Client: A phenylalanine on one of the target's strands sits amid the site I am interested in. The target is an archaeal bis(5'-nucleosyl)-tetraphosphatase (asymmetrical), possibly one domain of it: MGREISAAAVVYYEKQFLLLKYELGHWEFVKGHVEEGESPKDTVMRELREETGITEAKLMDGFKETYDYFFKKEGETIYKKVYCFLIRSETEKVELSFEHVDYRWLPFEKAIEKATYKNAKTILRKAKKFLELKTK

The starting design is a 79-residue minibinder: EHHNATVQIIPRAKPGSPEYTEALLIVRVGGVVILEATFIYRSNEELLEMIREALRFKGVSEKFIEQLQRLAREELASQ

This is the structural model for those sequences.
């Protein structure tokens, strides 16, 4: 049985959340594998830049969420753990990499509907709650 | 032991990728949850194989894994 570690970015801009459409058709966060020698925090900032071109962004302290699941990959059962970060973008401009076919900035309710997997919907709810507690 | 073992499989809303199913698996022995995890799979046969591998990963004996996998099969059949 294999193990994978990924980092995901819940990216928001003016109360809208970013979702990417992957080639297989699902809508998910910016997400990528944590490489050897890399922290999950470093991974998510690298993936954000590579997948969307966004560099003017701030990682929000105090948001520390994870989820895990089992799936099949090339005949092997994989246990995957995903470290989730909340990132405030200073821009809505997205320049997709060749790996992604579409993107959407969506207000919370529509982002919940658009996200393909329950884990992503759960993380969106936690991000919304975190942002509400930070608003003055 | 073989007593008080249960397997619950709770399907979740199907994602935009129709060939995959998402379900929460909860395995209890003597009222203690020994595995609670999300599984993403294409068929019941695939899920049953993954459950065996996950239980093995959790250190469950092969004898007990056979019982738990049988319960999982029964749970799937009841749905």
């Amino acid at each position: 049985m294999g193990r994978e570690i990924s980092a995901a970015a819940v990216v928001y801009y003016e109360k809208q959340f970013l979702l990417l459409k992957y080639e297989l058709g699902h809508w998910e966060f910016v997400k990528g594998h944590v490489e050897e020698g890399e922290s999950p925090k470093d991974t998510v900032m690298r993936e954000l830049r590579e997948e969307t071109g966004i560099t003017e962004a701030k990682l929000m302290d105090g948001f520390k969420e994870t989820y895990d699941y089992f799936f099949k990959k090339e005949g092997e059962t994989i246990y995957k753990k995903v470290y989730c970060f909340l990132i405030r973008s200073e821009t809505e401009k997205v320049e997709l990499s060749f790996e992604h076919v579409d993107y959407r900035w969506l207000p919370f309710e529509k982002a919940i509907e658009k996200a393909t997997y329950k884990n992503a919907k759960t993380i969106l709810r936690k991000a919304k709650k975190f942002l509400e507690l930070k608003t003055k | 032991e073989h007593h008080n073992a249960t397997v619950q499989i709770i399907p979740r809303a199907k994602p935009g990728s129709p060939e995959y199913t998402e379900a929460l698996l909860i395995v209890r022995v003597g009222g203690v949850v020994i595995l609670e995890a999300t599984f993403i799979y294409r068929s019941n046969e695939e899920l049953l194989e993954m459950i065996r591998e996950a239980l093995r990963f959790k250190g469950v004996s092969e004898k007990f894994i056979e019982q738990l996998q049988r319960l999982a099969r029964e749970e799937l059949a009841s749905q």

How do they meet?

Consultant: Every structure and binding effect here is computed, not measured. That phenylalanine is the target's Phe70. The binder's third strand makes backbone hydrogen bonds with it, while the binder's first helix lies across target Met1, Arg3, Phe70, Phe71, Lys72 and Thr77. The binder's first two strands reach target Lys118.

Client: Is binding up, down or flat after serine 17 to isoleucine and alanine 37 to leucine?

Consultant: Predicted to be far up. In a binder loop, Ser17 only grazes the target, whereas Ile17 rests against target His26 and Tyr117. On the third strand, Leu37 keeps alanine's contact with target Phe70. Binder Lys14 also gains target Tyr117, and binder Phe57 gains Phe70. Larger nonpolar side chains plausibly cover these rings better, though neither replacement can claim the credit alone. This becomes the working design.

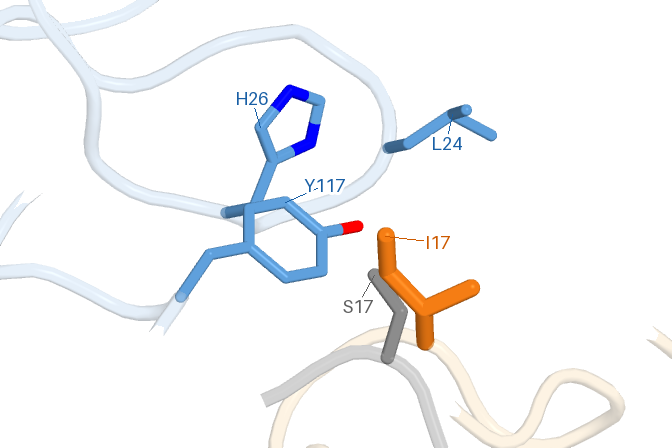
Serine 17 to isoleucine near target Leu24, His26 and Tyr117, with the old side chain gray, the new one orange and target residues blue. Here and below, any dashes link polar atoms that lie close in one sampled model; the text counts only contacts that most of the models share.

Client: Does the threonine 38 to aspartate variant hold the target more tightly?

Consultant: Seemingly not; its predicted grip stays similar. Either third-strand residue lies against target Tyr69 and hydrogen bonds to target Phe70 through the backbone, which needs no particular side chain. The working design keeps threonine.

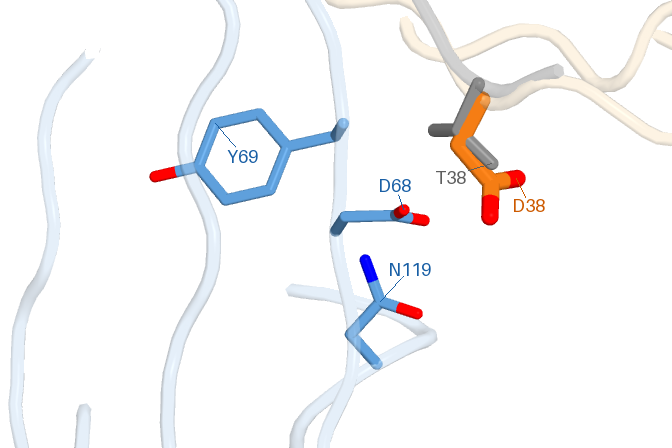
Threonine 38 to aspartate, with target Asp68, Tyr69 and Asn119.

Client: Give a verdict on glutamate 46 to aspartate with methionine 50 to tyrosine: tighter, looser or the same?

Consultant: Much looser, by prediction, so neither is kept. In the helix, Asp46 turns a simple contact with target Lys72 into a salt bridge. But where Met50 touches target Phe70, Phe71 and Lys72, Tyr50 retains only Lys72. A rigid ring may fit poorly where methionine can bend.

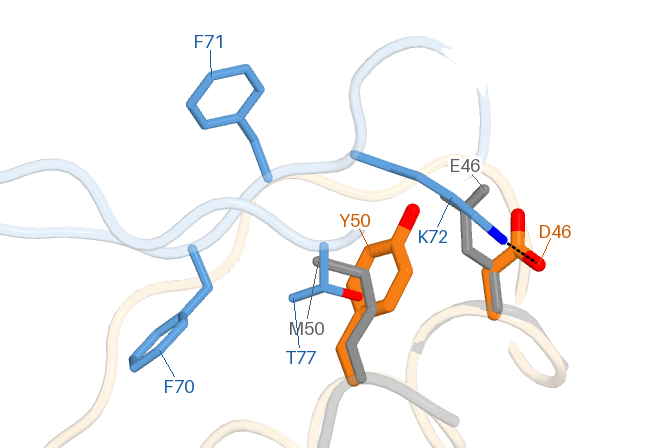
Methionine 50 to tyrosine and glutamate 46 to aspartate, with target Phe70, Phe71, Lys72 and Thr77.

Client: What is the expected outcome of glutamate 22 to aspartate and phenylalanine 57 to valine?

Consultant: Probably diminished binding, so the working design stands. On the second strand, Asp22 hydrogen bonds to the backbone of target Lys118, which Glu22 only brushes. In the helix, Phe57 spans target Met1, Arg3, Phe70 and Tyr79, while Val57 reaches only Met1. Losing the ring may outweigh the new bond.

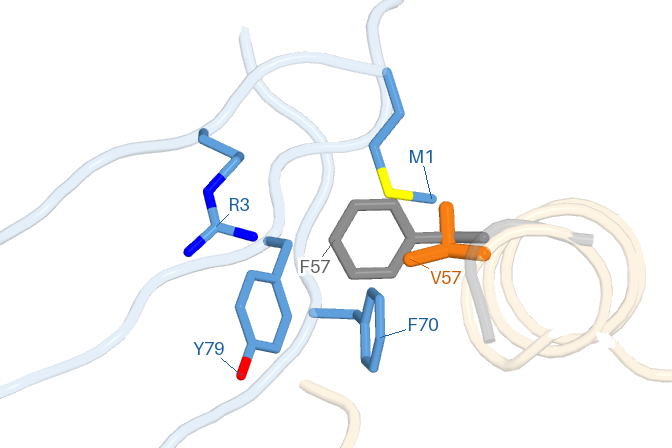
Phenylalanine 57 to valine, with target Met1, Arg3, Phe70 and Tyr79.

Client: Can you tell me whether methionine 50 to serine with glutamate 53 to tyrosine damages the interface?

Consultant: Yes, predicted binding suffers, and both are dropped. Ser50 hydrogen bonds to target Thr77 but leaves Phe70, Phe71 and Lys72. One helical turn along, Tyr53 touches target Met1 and Thr77, without glutamate's salt bridge to Lys72 or hydrogen bond to Thr77. Either position could be responsible.

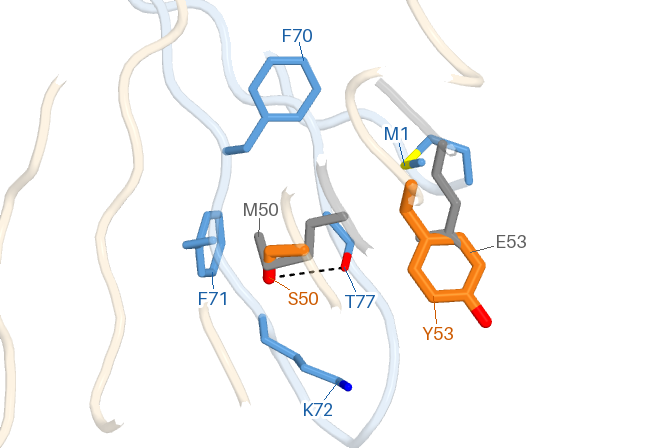
Methionine 50 to serine and glutamate 53 to tyrosine, with target Met1, Phe70, Phe71, Lys72 and Thr77.

Client: Up, down or flat after glutamate 53 to aspartate?

Consultant: Flat, as modelled, and glutamate stays. The shorter acid still touches and hydrogen bonds to target Thr77 but loses the salt bridge to target Lys72, suggesting that this bridge contributes little.

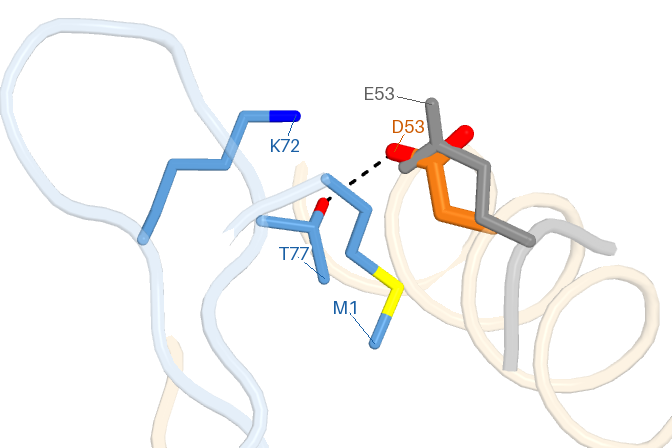
Glutamate 53 to aspartate, with target Met1, Lys72 and Thr77.

Client: Does the binder hold on more tightly with phenylalanine 39 to methionine and alanine 54 to valine?

Consultant: Seemingly not; its computed grip loosens greatly, and neither is kept. Strand position 39 and helix position 54 touch target Phe70 both before and after, and binder Lys14 slips off target Tyr117. Those contacts do not explain so large a drop. Possibly the replacements disturb how the binder's strand and helix fit together.

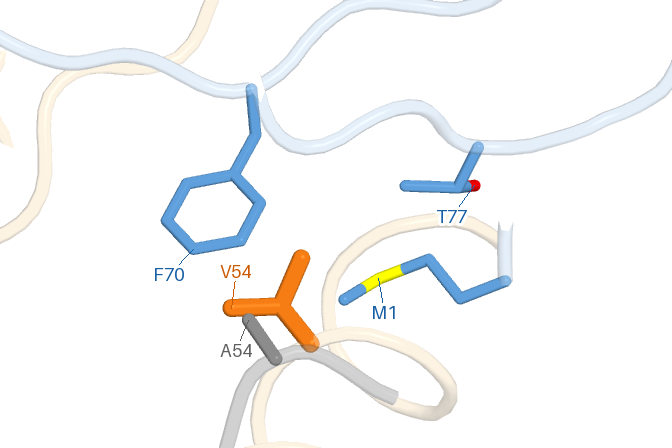
Alanine 54 to valine, with target Met1, Phe70 and Thr77.

Client: Your verdict on lysine 14 to tyrosine with methionine 50 to arginine?

Consultant: Far looser in the prediction, and not carried forward. In the working design, Lys14 touches target Tyr117 and Met50 covers target Phe70 and Phe71. The variant cannot be placed reliably, so its contacts are unknown. A positive charge beside those rings and target Lys72 may be unwelcome.

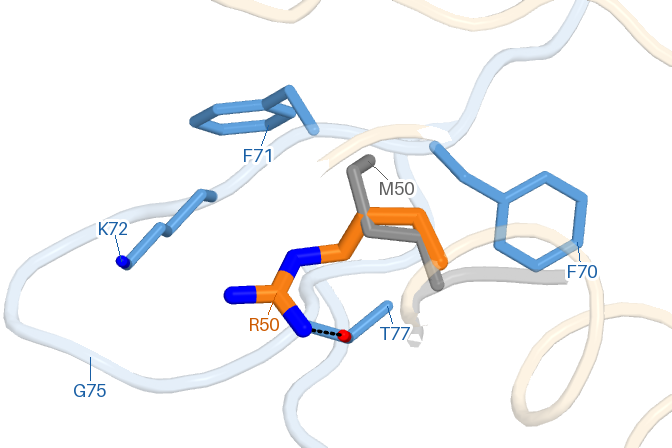
Methionine 50 to arginine, with target Phe70, Phe71, Lys72, Gly75 and Thr77.

Client: What should I expect from glutamate 22 to leucine and phenylalanine 57 to glutamine?

Consultant: Diminished binding is expected, so both are set aside. Glu22 only skims the target, and Leu22 finds no lasting contact. Gln57, like valine, keeps target Met1 but loses Arg3, Phe70 and Tyr79. That again suggests a need for a broad ring, although neither round isolates position 57.

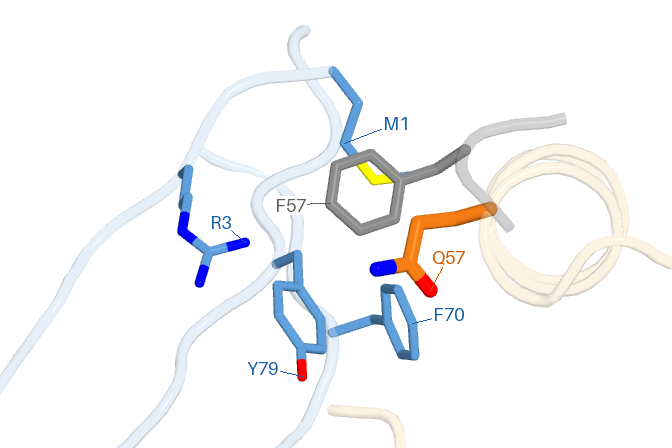
Phenylalanine 57 to glutamine, with target Met1, Arg3, Phe70 and Tyr79.

Client: Does methionine 50 to leucine damage the interface?

Consultant: No, binding is predicted to hold. Leu50 preserves the contacts with target Phe70, Phe71 and Lys72 and adds Thr77, while binder Leu37 loses Phe70. A nonpolar side chain of similar size seems sufficient. With no clear gain, methionine stays.

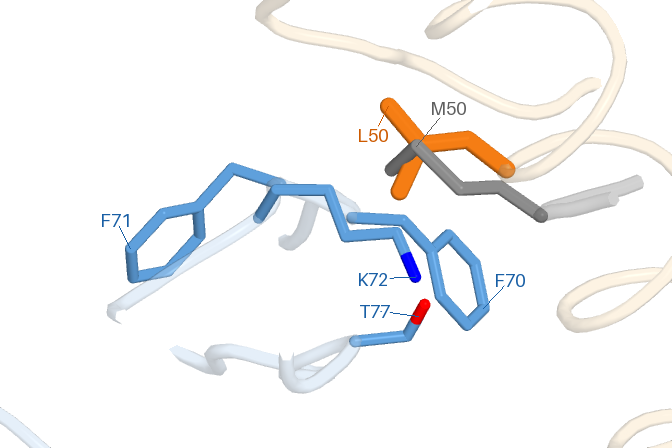
Methionine 50 to leucine, with target Phe70, Phe71, Lys72 and Thr77.

Client: Up, down or flat after lysine 14 to valine?

Consultant: Up, by prediction, and Val14 joins the working design. Both residues touch target Tyr117 from the binder's loop. With valine, binder Arg12 gains a hydrogen bond to the backbone of target Thr116, and binder Ile17 reaches target Leu24. A compact, uncharged side chain may seat the whole loop better.

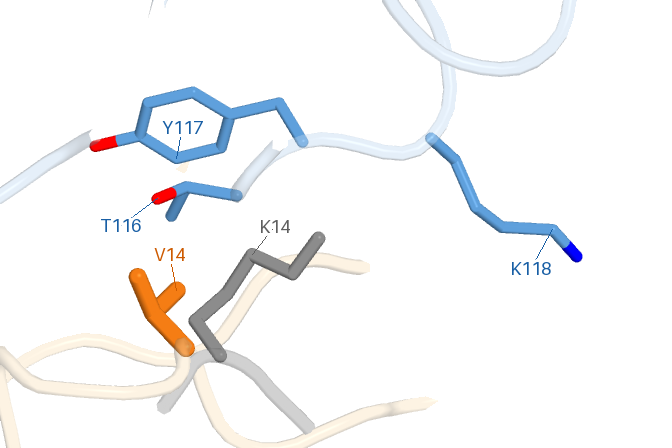
Lysine 14 to valine, with target Thr116, Tyr117 and Lys118.

Client: Is the hold tighter with isoleucine 17 to serine and glutamate 22 to tyrosine?

Consultant: Seemingly not; the modelled grip loosens, and neither is adopted. Ser17 trades contact with target Leu24 and His26 for a hydrogen bond to that leucine's backbone. Tyr22 leans on target Tyr117, giving up the bond Glu22 now makes to the backbone of target Lys118. Binder Val14 and Ile40 both lose Tyr117, so the new ring may be displacing them.

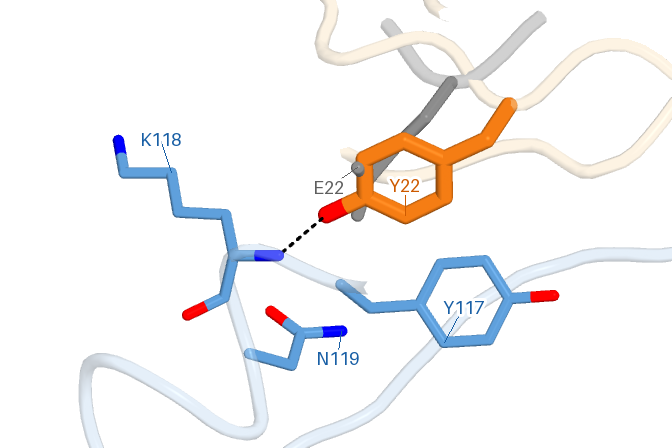
Glutamate 22 to tyrosine, with target Tyr117, Lys118 and Asn119.

Client: Tighter, looser or the same with methionine 50 to phenylalanine and glutamate 53 to methionine?

Consultant: Much looser, as computed, so the working design stands. Phe50 touches target Phe71, Lys72 and Thr77 but misses Phe70, as tyrosine does. Met53 lies against target Met1 and Thr77 without glutamate's hydrogen bond. Nonpolar character alone appears insufficient here, though the two effects cannot be separated.

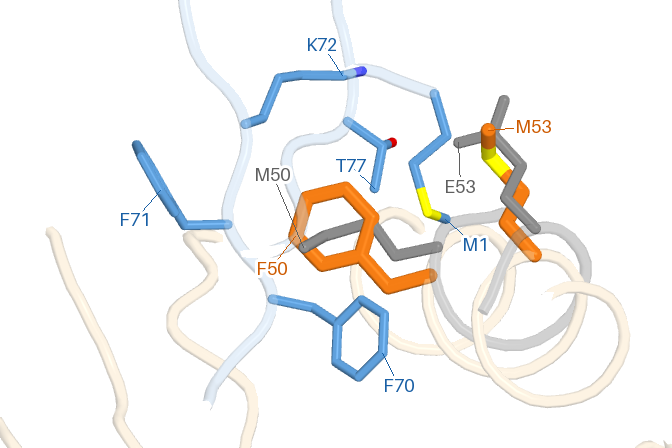
Methionine 50 to phenylalanine and glutamate 53 to methionine, with target Met1, Phe70, Phe71, Lys72 and Thr77.

Client: What is the expected outcome of isoleucine 40 to asparagine?

Consultant: Weaker binding is expected, so isoleucine stays. This third-strand position keeps its backbone hydrogen bond with target Phe70, but asparagine loses the contacts with target Tyr69 and Tyr117. Those rings apparently favor a nonpolar partner.

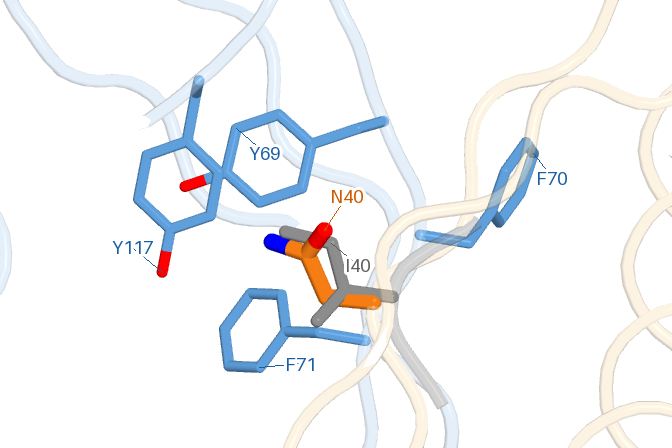
Isoleucine 40 to asparagine, with target Tyr69, Phe70, Phe71 and Tyr117.

Client: With Val14 in place, does glutamate 53 to aspartate damage the interface?

Consultant: No, predicted binding holds. Both acids hydrogen bond to target Thr77, and aspartate also nestles against it. Either length seems to serve, and glutamate is retained.

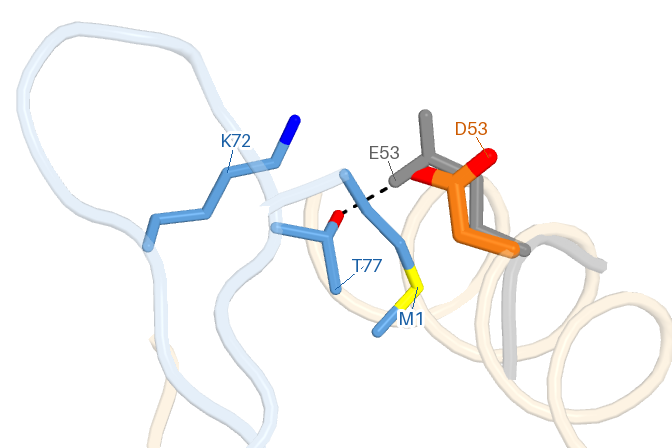
Glutamate 53 to aspartate, with target Met1, Lys72 and Thr77.

Client: Up, down or flat after the binder's leucine 24 to threonine and threonine 38 to aspartate?

Consultant: Up in the prediction, and both enter the working design. On the binder's second strand, Leu24 has no stable target contact, whereas Thr24 hydrogen bonds to target Lys118. Asp38 keeps threonine's contacts with target Tyr69 and Phe70 and adds a salt bridge to that same lysine. Since Asp38 alone is neutral in the earlier round, Thr24 may help position the lysine, but it is never tried alone.

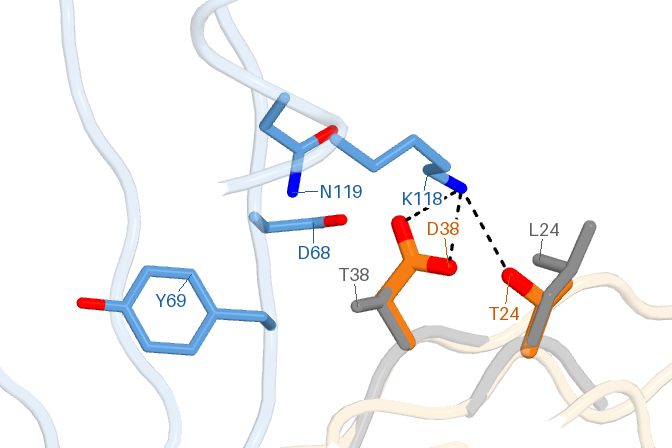
Threonine 38 to aspartate and leucine 24 to threonine, with target Asp68, Tyr69, Lys118 and Asn119.

Client: Does the variant with methionine 50 to tyrosine and phenylalanine 57 to arginine hold on more tightly?

Consultant: Seemingly not; its predicted grip loosens sharply, and it is dropped. Both original helix residues touch target Phe70, but the variant has no trustworthy placement to compare. Tyrosine may again fit poorly, and arginine could be repelled by target Arg3.

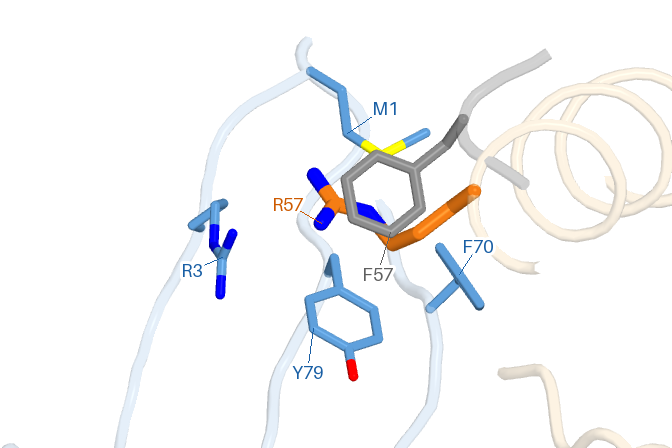
Phenylalanine 57 to arginine, with target Met1, Arg3, Phe70 and Tyr79.

Client: Your verdict on arginine 12 to methionine with aspartate 38 to serine?

Consultant: Looser, as modelled, so neither is kept. On the first strand, Arg12 lies along target Lys118, while Met12 makes no consistent contact. Ser38 retains target Tyr69 and the backbone bond with Phe70 but loses the salt bridge to Lys118. Both replacements withdraw from that lysine, which plausibly explains the decline.

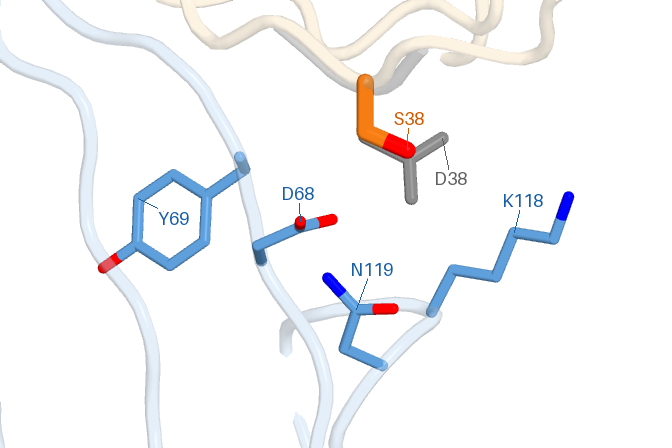
Aspartate 38 to serine, with target Asp68, Tyr69, Lys118 and Asn119.

Client: Which design ranks best overall?

Consultant: The one carrying Val14, Ile17, Thr24, Leu37 and Asp38. It ranks far above the start, with a confidently predicted interface: EHHNATVQIIPRAVPGIPEYTEATLIVRVGGVVILELDFIYRSNEELLEMIREALRFKGVSEKFIEQLQRLAREELASQ

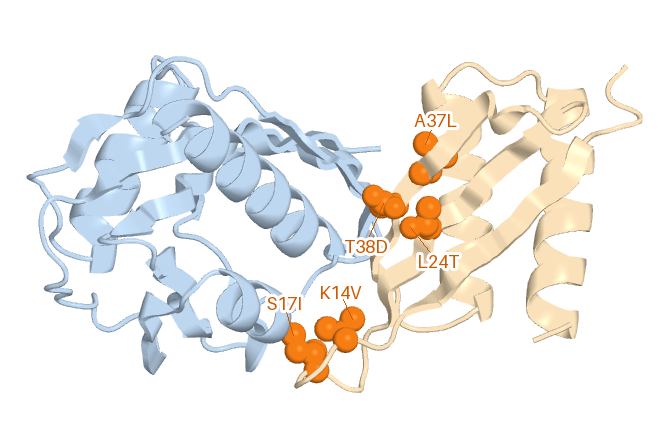
The whole final complex, with the target pale blue, the binder pale orange and side chains that differ from the start as orange spheres.

Client: What does this target want from a binder?

Consultant: The predictions favor a strand that pairs with the backbone of target Phe70 through binder positions 38 and 40, with nonpolar Ile40 against target Tyr69 and Tyr117. Around the Phe70 ring, they favor methionine or leucine at binder position 50 and, judging from paired replacements, keeping Phe39, a small Ala54 and a broad Phe57. Either acid at 53 can hydrogen bond to target Thr77.

In the binder's loop, they favor branched nonpolar residues: Val14 against target Tyr117, and Ile17 against target Leu24, Gly25 and His26. Target Lys118 appears best served by binder Thr24 and Asp38 together, with Arg12 alongside and Glu22 bonding to its backbone.

They disfavor asparagine at binder position 40. On the less certain evidence of pairs, they also disfavor aromatic, very small or positive residues at 50, removing the ring at 57, and stripping away the partners of target Lys118.